# Mutations of a minibinder against a Halomonas aldolase

The target is keto-deoxy-phosphogluconate aldolase from an unclassified Halomonas, or possibly one domain of it. The binding site spans helices, loops and exposed strands, and the binder is a 93-residue miniprotein. All structures and binding outcomes here come from computation, not experiment.

Target sequence: MKALLQATRHSIASIGVGTVLTPAQYRQAEQVGADFVVTPGATEALYRYGVESPVPMLPGVSTISELMTGWQYGYRRFRFFPAEYSGGAKAIKAFGAPIPEARFCPTGGITVDNAETYLSLPNVMCVGGSWLTPKAMVEAEDWDGIRELARQAAERFHH

Starting binder, the initial working design: MRSTLVVTFLVSPDSVKVRIINTESEEEKSFTLPRDDENELEFLRKFIKKLREKLNELLSLLKEDIPVTPVVIGFKDGKPQFESHFFIIKKKS

In silico complex, binder last:
Amino acid sequence: MKALLQATRHSIASIGVGTVLTPAQYRQAEQVGADFVVTPGATEALYRYGVESPVPMLPGVSTISELMTGWQYGYRRFRFFPAEYSGGAKAIKAFGAPIPEARFCPTGGITVDNAETYLSLPNVMCVGGSWLTPKAMVEAEDWDGIRELARQAAERFHH
Amino acid sequence: MRSTLVVTFLVSPDSVKVRIINTESEEEKSFTLPRDDENELEFLRKFIKKLREKLNELLSLLKEDIPVTPVVIGFKDGKPQFESHFFIIKKKS
């Protein structure tokens, strides 16, 4: 069974709906026009629903058995969650030995101090987080401050 | 090469303000969507449509193909959860 093409294959923008825990919530994500669905983990019911849906799933995994289950359903791209509490970059590196073509988007516990350890891995496609969008700065509409934090991060993580 | 998409949500009782920045370019987009005239699913549908429109406007201003960053809106108990976030994206060759 092959995974559906990613939601971004025919669009420039890709908007996911997250914290989907059940097929019923997956259906709601489809109804609101999501380009993809993100789950914190994946149950058998979610894997089965996702392979039949026109809206692809980015299933959350934290163990090799969860990855193998998703792989067997045809999923090729995964959220690694919660990354720092599930073995971190070392775990993702280790997953690359038995399943070298799997790709990961780690989230959970990632900071300015550990992001490069994930980004240096060939099987990581992106890293997500919130440390560049502090709540206080967003509430104050301090966009220049947020841009400067982002510039500093881009400088730190280039190459 | 890497790019970072920064998406911020400022949520109030009557609106959601959004600002979107791609750090590889200096382009940004913003919008505000009022909350007072929809049920939650219909509001989220409108919000996703508007967000996609603004993201595509930002990306269309760039001269090269850049992998599109996923933007994720949380969903809890049938209600949208807006958390400001960013992604650092590894570019494909």
């Amino acid at each position: 069974m092959k995974a559906l093409l990613q939601a971004t294959r025919h669009s420039i923008a890709s908007i996911g709906v997250g914290t989907v825990l059940t097929p019923a919530q997956y259906r709601q994500a489809e109804q609101v026009g999501a380009d993809f669905v993100v789950t914190p983990g994946a149950t058998e019911a979610l894997y089965r629903y996702g392979v039949e849906s026109p809206v692809p799933m980015l299933p959350g995994v934290s163990t090799i058995s969860e990855l193998m289950t998703g792989w067997q359903y045809g999923y090729r791209r995964f959220r690694f969650f919660p990354a720092e509490y599930s073995g971190g970059a070392k775990a993702i590196k280790a997953f690359g030995a038995p399943i070298p073509e799997a790709r990961f988007c780690p989230t959970g516990g990632i900071t300015v101090d550990n992001a490069e350890t994930y980004l240096s891995l060939p099987n990581v496609m992106c890293v997500g987080g919130s440390w560049l969008t502090p709540k206080a700065m967003v509430e104050a509409e301090d966009w220049d401050g947020i841009r400067e934090l982002a510039r500093q991060a881009a400088e730190r993580f280039h190459h | 090469m890497r790019s970072t998409l920064v998406v911020t949500f400022l949520v109030s009782p009557d609106s959601v303000k959004v600002r979107i920045i791609n750090t590889e370019s200096e382009e940004e987009k913003s919008f505000t969507l009022p909350r007072d005239d929809e049920n939650e699913l219909e509001f989220l549908r409108k919000f996703i449509k508007k967000l996609r429109e603004k993201l595509n406007e930002l990306l269309s201003l760039l001269k090269e193909d850049i992998p599109v960053t996923p933007v994720v809106i949380g969903f809890k108990d049938g209600k949208p959860q807006f958390e400001s976030h960013f992604f650092i994206i590894k570019k494909k060759s």

## Phenylalanine 75 to arginine, serine 84 to asparagine, lysine 92 to glutamate

Given these mutations, the variant is expected to bind better than the starting binder, and it becomes the working design. On binder strand 4, Phe75 lies against target Val17 and Gln28. Arg75 keeps the Val17 contact and hydrogen-bonds to Gln28, plausibly suiting a partly greasy, partly polar spot. In the binder's loops, Asn84 preserves serine's contacts with target Thr133, and neither residue at 92 engages the target steadily. No mutation can be credited alone.

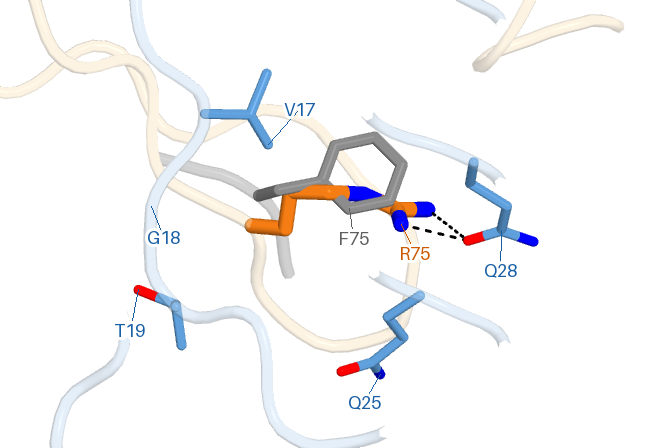
Phenylalanine 75 to arginine beside target Val17, Gly18 and Gln28, with the old side chain gray, the new one orange and target residues blue. Throughout, dashed lines are the polar contacts of just the one model drawn; the description keeps to bonds found in a majority of the models.

## Arginine 2 to methionine, leucine 51 to glutamine, leucine 59 to valine

As a result of these mutations, much predicted affinity is lost, and the working design stands. Near the binder's N-terminus, Met2 gains contact with target Ala153 and Ala154, while helix residue Val59 settles against target Ala13. Gln51, also in the helix, still meets target Ile15, but a polar amide against that hydrocarbon may be costly.

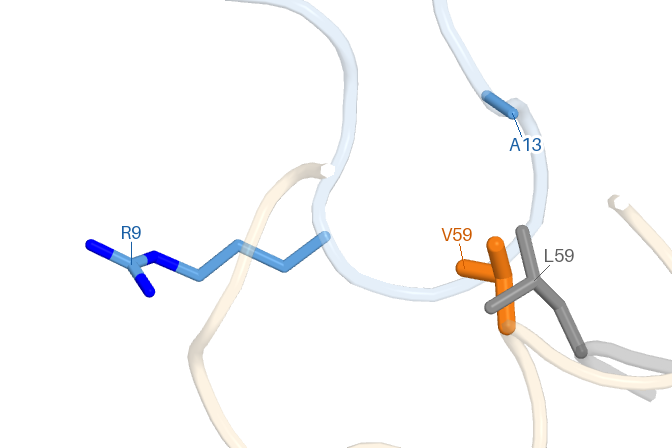
Leucine 59 to valine near target Arg9 and Ala13, with the old binder laid onto the new pose.

## Glycine 74 to asparagine, lysine 76 to isoleucine

This pair is predicted to improve binding and is carried forward. On binder strand 4, Gly74 only grazes target Gly18 and Thr19. Asn74 rests against both and hydrogen-bonds to Thr19 and its backbone, whereas Ile76 merely brushes Thr19. The amide is the likelier contributor, though it is not tested alone. Elsewhere, binder Glu92 gains a salt bridge to target Arg9.

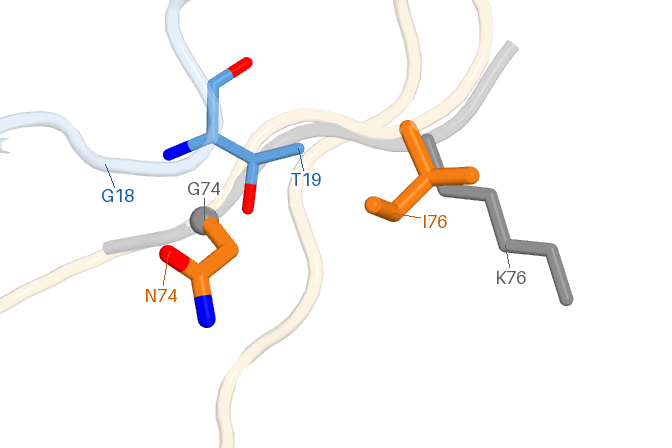
Glycine 74 to asparagine and lysine 76 to isoleucine beside target Gly18 and Thr19.

## Leucine 10 to lysine, phenylalanine 43 to serine, valine 71 to isoleucine

The modelled outcome is a complex of about the same stability, and the mutations are not kept. On binder strand 1, Lys10 trades leucine's contact with target Val138 for a salt bridge to Glu141 and a hydrogen bond to the Glu139 backbone, perhaps an even exchange. Helix position 43 makes no lasting target contact. On strand 4, Ile71 retains valine's backbone pairing and contact with target Ile15.

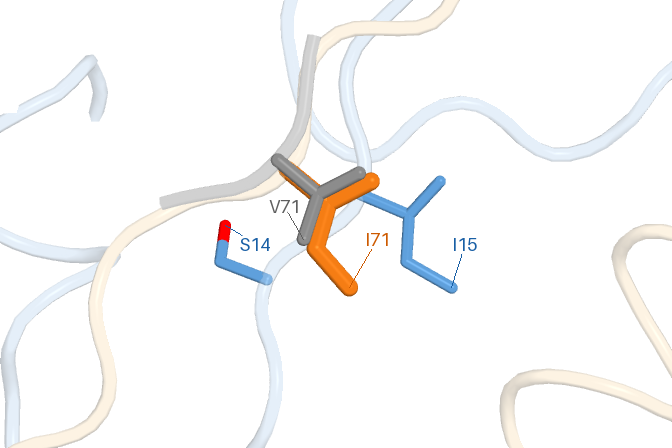
Valine 71 to isoleucine beside target Ser14 and Ile15.

## Glutamate 26 to tryptophan, isoleucine 48 to serine

Given these mutations, the variant is expected to fall far short of the working design. In a binder loop, Trp26 spreads over target Arg147, Ala150, Arg151 and Ala154, where glutamate hardly reaches Arg147. In the helix, however, Ser48 gives up isoleucine's packing against target Ile15 and Val32. Uncovering that hydrophobic patch may outweigh the new contacts.

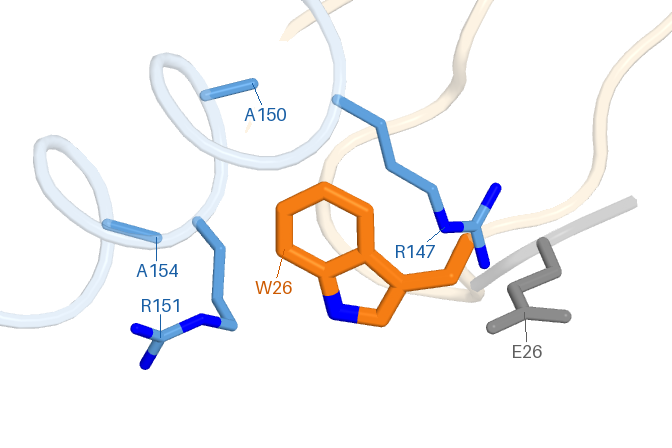
Glutamate 26 to tryptophan near target Arg147, Ala150, Arg151 and Ala154, with the old binder laid onto the new pose.

## Threonine 23 to leucine, valine 72 to tyrosine, glutamate 92 to tryptophan

With these mutations, predicted affinity drops sharply, and the variant is set aside. Binder loop residue Leu23 loses threonine's contact with target Arg151. On strand 4, Tyr72 keeps target Val38 but loses Phe36, suggesting that a large ring fits poorly. Trp92 reaches target Leu5 and Met125 but forfeits glutamate's salt bridges to Arg9 and Arg77.

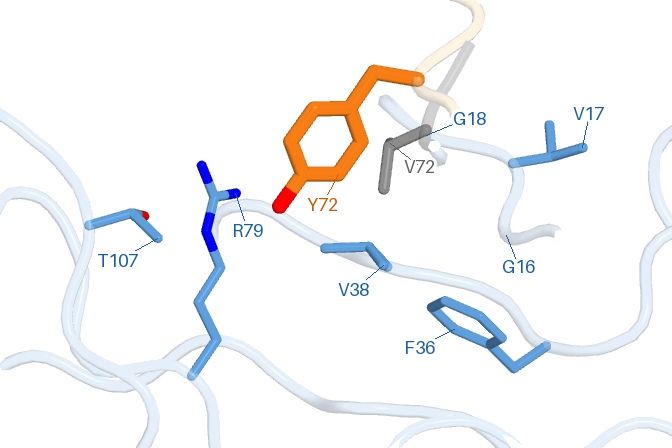
Valine 72 to tyrosine among target residues including Phe36 and Val38.

## Threonine 23 to aspartate, isoleucine 89 to leucine

This pair is predicted to impair binding and is not kept. Asp23 still meets target Ala150 and Arg151, but neighboring binder residues Asn22 and Ser25 lose backbone hydrogen bonds to target Arg147. On strand 6, Leu89 keeps target Cys126 and loses target Thr8, possibly because its branching differs from isoleucine's.

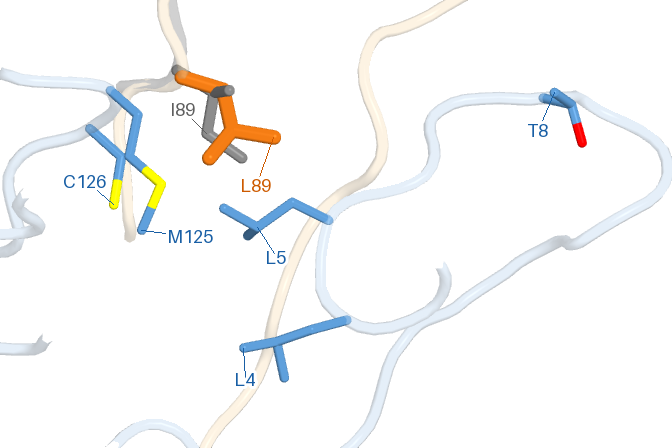
Isoleucine 89 to leucine near target Thr8, Met125 and Cys126.

## Threonine 8 to valine, arginine 45 to lysine

The computed stability of the complex is essentially unchanged, so the working design stays. On binder strand 1, Val8 makes hydrophobic contact with target Val138 and Trp143, where threonine touches the target only lightly. In the helix, Lys45 keeps target Val32 but lacks arginine's hydrogen bond to the Gln31 backbone. The effects may cancel, or both may be small.

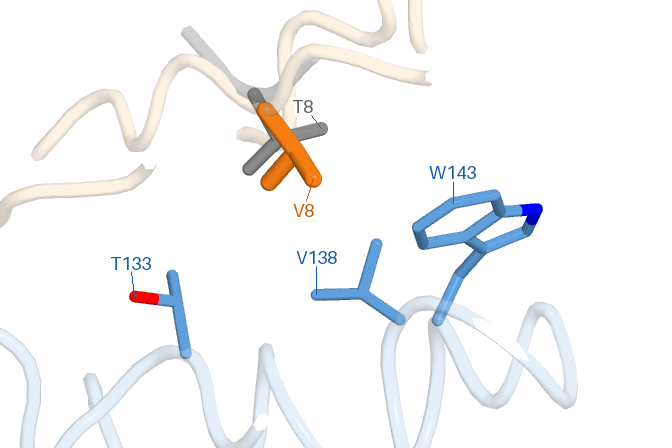
Threonine 8 to valine near target Thr133, Val138 and Trp143.

## Isoleucine 48 to phenylalanine, arginine 52 to isoleucine, aspartate 65 to serine

Given these mutations, the variant is expected to bind far less well than the working design, which is retained. In the binder helix, Phe48 extends its contacts to target Val17 and Ala34. Ile52 meets target Ile15 but sacrifices arginine's salt bridge to Asp35 and hydrogen bond to the Gly33 backbone. Loop residue Ser65 loses aspartate's hydrogen bonds to target Ser11. Extra hydrophobic contact apparently cannot replace these polar links.

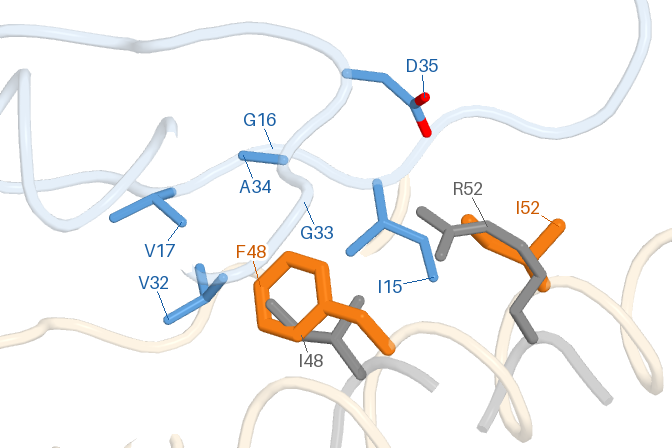
Isoleucine 48 to phenylalanine and arginine 52 to isoleucine near target Ile15, Val32, Gly33 and Asp35.

## Leucine 10 to glutamate, arginine 75 to serine, asparagine 84 to serine

These mutations cost predicted affinity and are dropped. Glu10 puts negative charge beside target Glu141, a likely repulsion, and binder Lys17 loses its salt bridge to that residue. Ser75 keeps backbone pairing with target Gly18 but no longer reaches Val17 or Gln28. Restoring binder Ser84 leaves the contacts with target Thr133 intact.

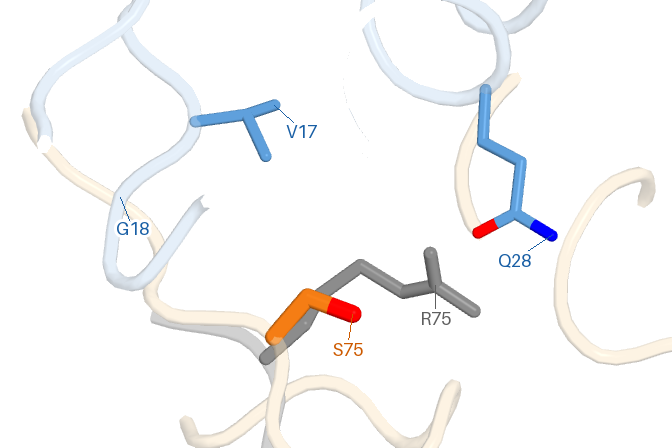
Arginine 75 to serine beside target Val17, Gly18 and Gln28.

## Isoleucine 21 to valine, glutamate 28 to lysine, phenylalanine 87 to glutamate

This combination is expected to weaken binding and is not adopted. On binder strand 2, the shorter Val21 loses target Ile146. Loop residue Lys28 swaps glutamate's salt bridge with target Arg147 for one with Asp144. On strand 6, Glu87 only skims target Gly128, which phenylalanine covers. Reduced packing is a plausible cause.

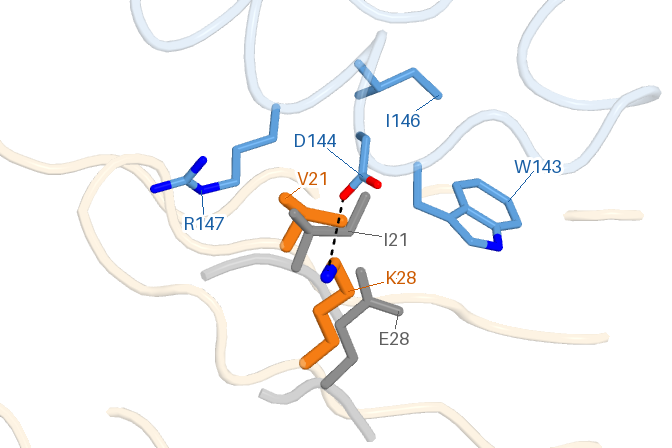
Isoleucine 21 to valine and glutamate 28 to lysine near target Trp143, Asp144, Ile146 and Arg147.

## Leucine 44 to phenylalanine, valine 71 to isoleucine, isoleucine 89 to phenylalanine

The predicted outcome is a less stable complex, so the working design remains. Binder helix residue Phe44 adds target Val17 to leucine's contact with Val32. Ile71 loses target Ile15 here, although it keeps that contact in the earlier, neutral variant. Phe89, like Leu89, loses target Thr8, hinting that isoleucine fits this position better.

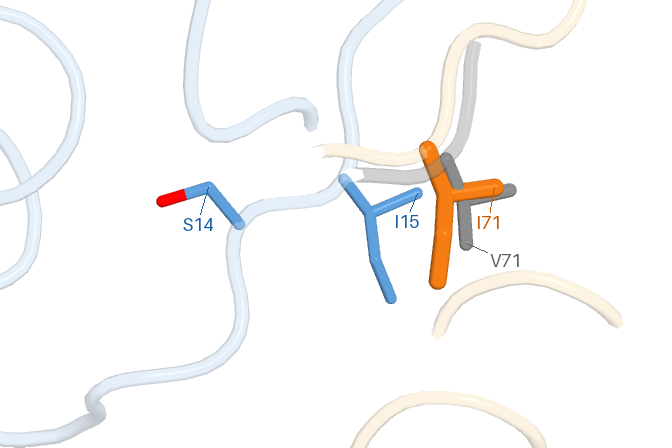
Valine 71 to isoleucine beside target Ser14 and Ile15.

## Proline 67 to arginine, isoleucine 73 to histidine, isoleucine 88 to valine

Given these mutations, the variant is expected to trail the working design by a wide margin. Binder loop residue Arg67 loses proline's contact with target Thr8. On strand 4, His73 gains a hydrogen bond to target Thr19 but loses backbone pairing with Gly16. On strand 6, the smaller Val88 no longer reaches target Leu119. The binder also shifts on the target, perhaps because both strands are loosened.

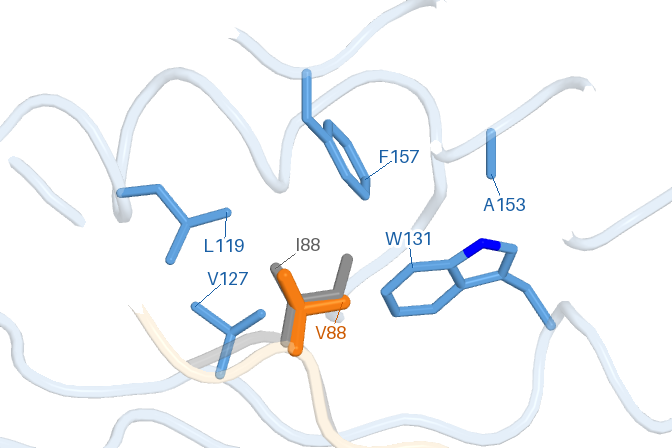
Isoleucine 88 to valine among target Leu119, Val127, Trp131 and Phe157.

## Leucine 51 to proline, isoleucine 66 to tyrosine

As a result of this pair, predicted affinity falls steeply, and neither mutation is kept. Pro51 largely loses leucine's contact with target Ile15 and, lacking a backbone NH, may distort the binder helix. In the following loop, Tyr66 loses isoleucine's backbone hydrogen bond to target Ser11, and binder Asp65 also lets go of Ser11.

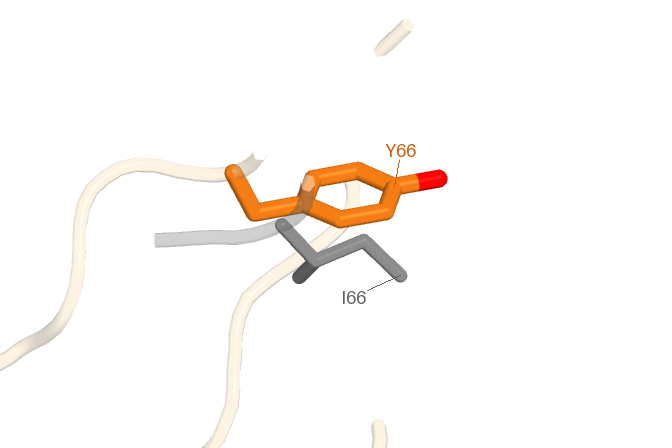
Isoleucine 66 to tyrosine, with the old binder laid onto the new pose and no target residue close enough to draw.

## Valine 6 to glutamate, asparagine 84 to glutamine, phenylalanine 86 to asparagine

These mutations are predicted to impair binding severely and are discarded. On binder strand 1, Glu6 gains contacts but brings charge against target Leu132 and Ala150. Gln84 still hydrogen-bonds to target Thr133, though no longer through its own backbone. On strand 6, Asn86 keeps phenylalanine's contacts with target Gly129 and Leu132. The contacts alone explain little, but burying polar groups near Leu132 may be costly.

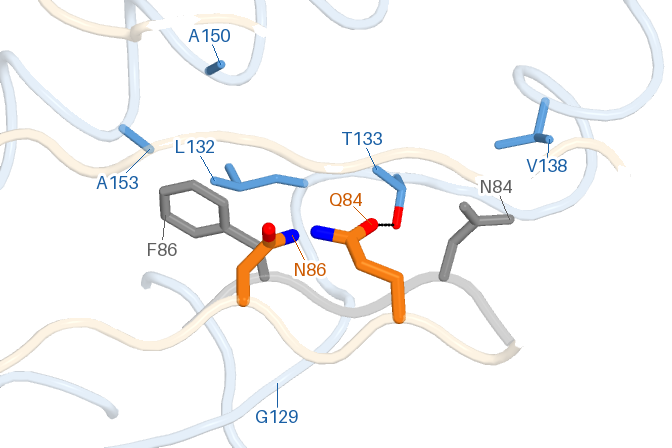
Phenylalanine 86 to asparagine and asparagine 84 to glutamine near target Gly129, Leu132 and Thr133.

## The resulting design

The best design carries Asn74, Arg75, Ile76, Asn84 and Glu92. It is predicted to bind better than the starting binder, with a confidently modelled interface.

Final sequence: MRSTLVVTFLVSPDSVKVRIINTESEEEKSFTLPRDDENELEFLRKFIKKLREKLNELLSLLKEDIPVTPVVINRIDGKPQFENHFFIIKKES

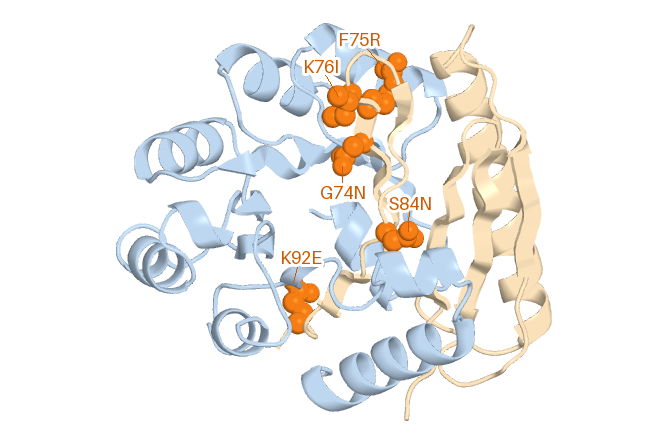
The whole final complex, with the target pale blue, the binder pale orange and side chains that differ from the start as orange spheres.

## What the target wants from a binder

The predictions favor a binder that pairs backbones with two target strands: binder positions 71, 73 and 75 with target Ser14 to Gly18, and 86, 88 and 90 with target Met125 to Gly129. Because the mutations come in groups, side-chain preferences remain inferences.

Hydrophobic side chains appear suited to binder 48 and 51 over target Ile15, 72 against Phe36 and Val38, and 86 and 87 along the target strand. Isoleucine is favored at 21, 73, 88 and 89. The favored polar residues are binder Asn74 at target Thr19, Arg75 at Gln28, Arg52 at Asp35, Asp65 at Ser11, and Glu92 at Arg9 and Arg77. Binder positions 8, 10, 43 and 45 appear to allow some variation.

The predictions argue against negative charge beside target Glu141, proline within the binder helix, polar or smaller replacements in hydrophobic patches, and added bulk that comes at the expense of salt bridges or backbone hydrogen bonds.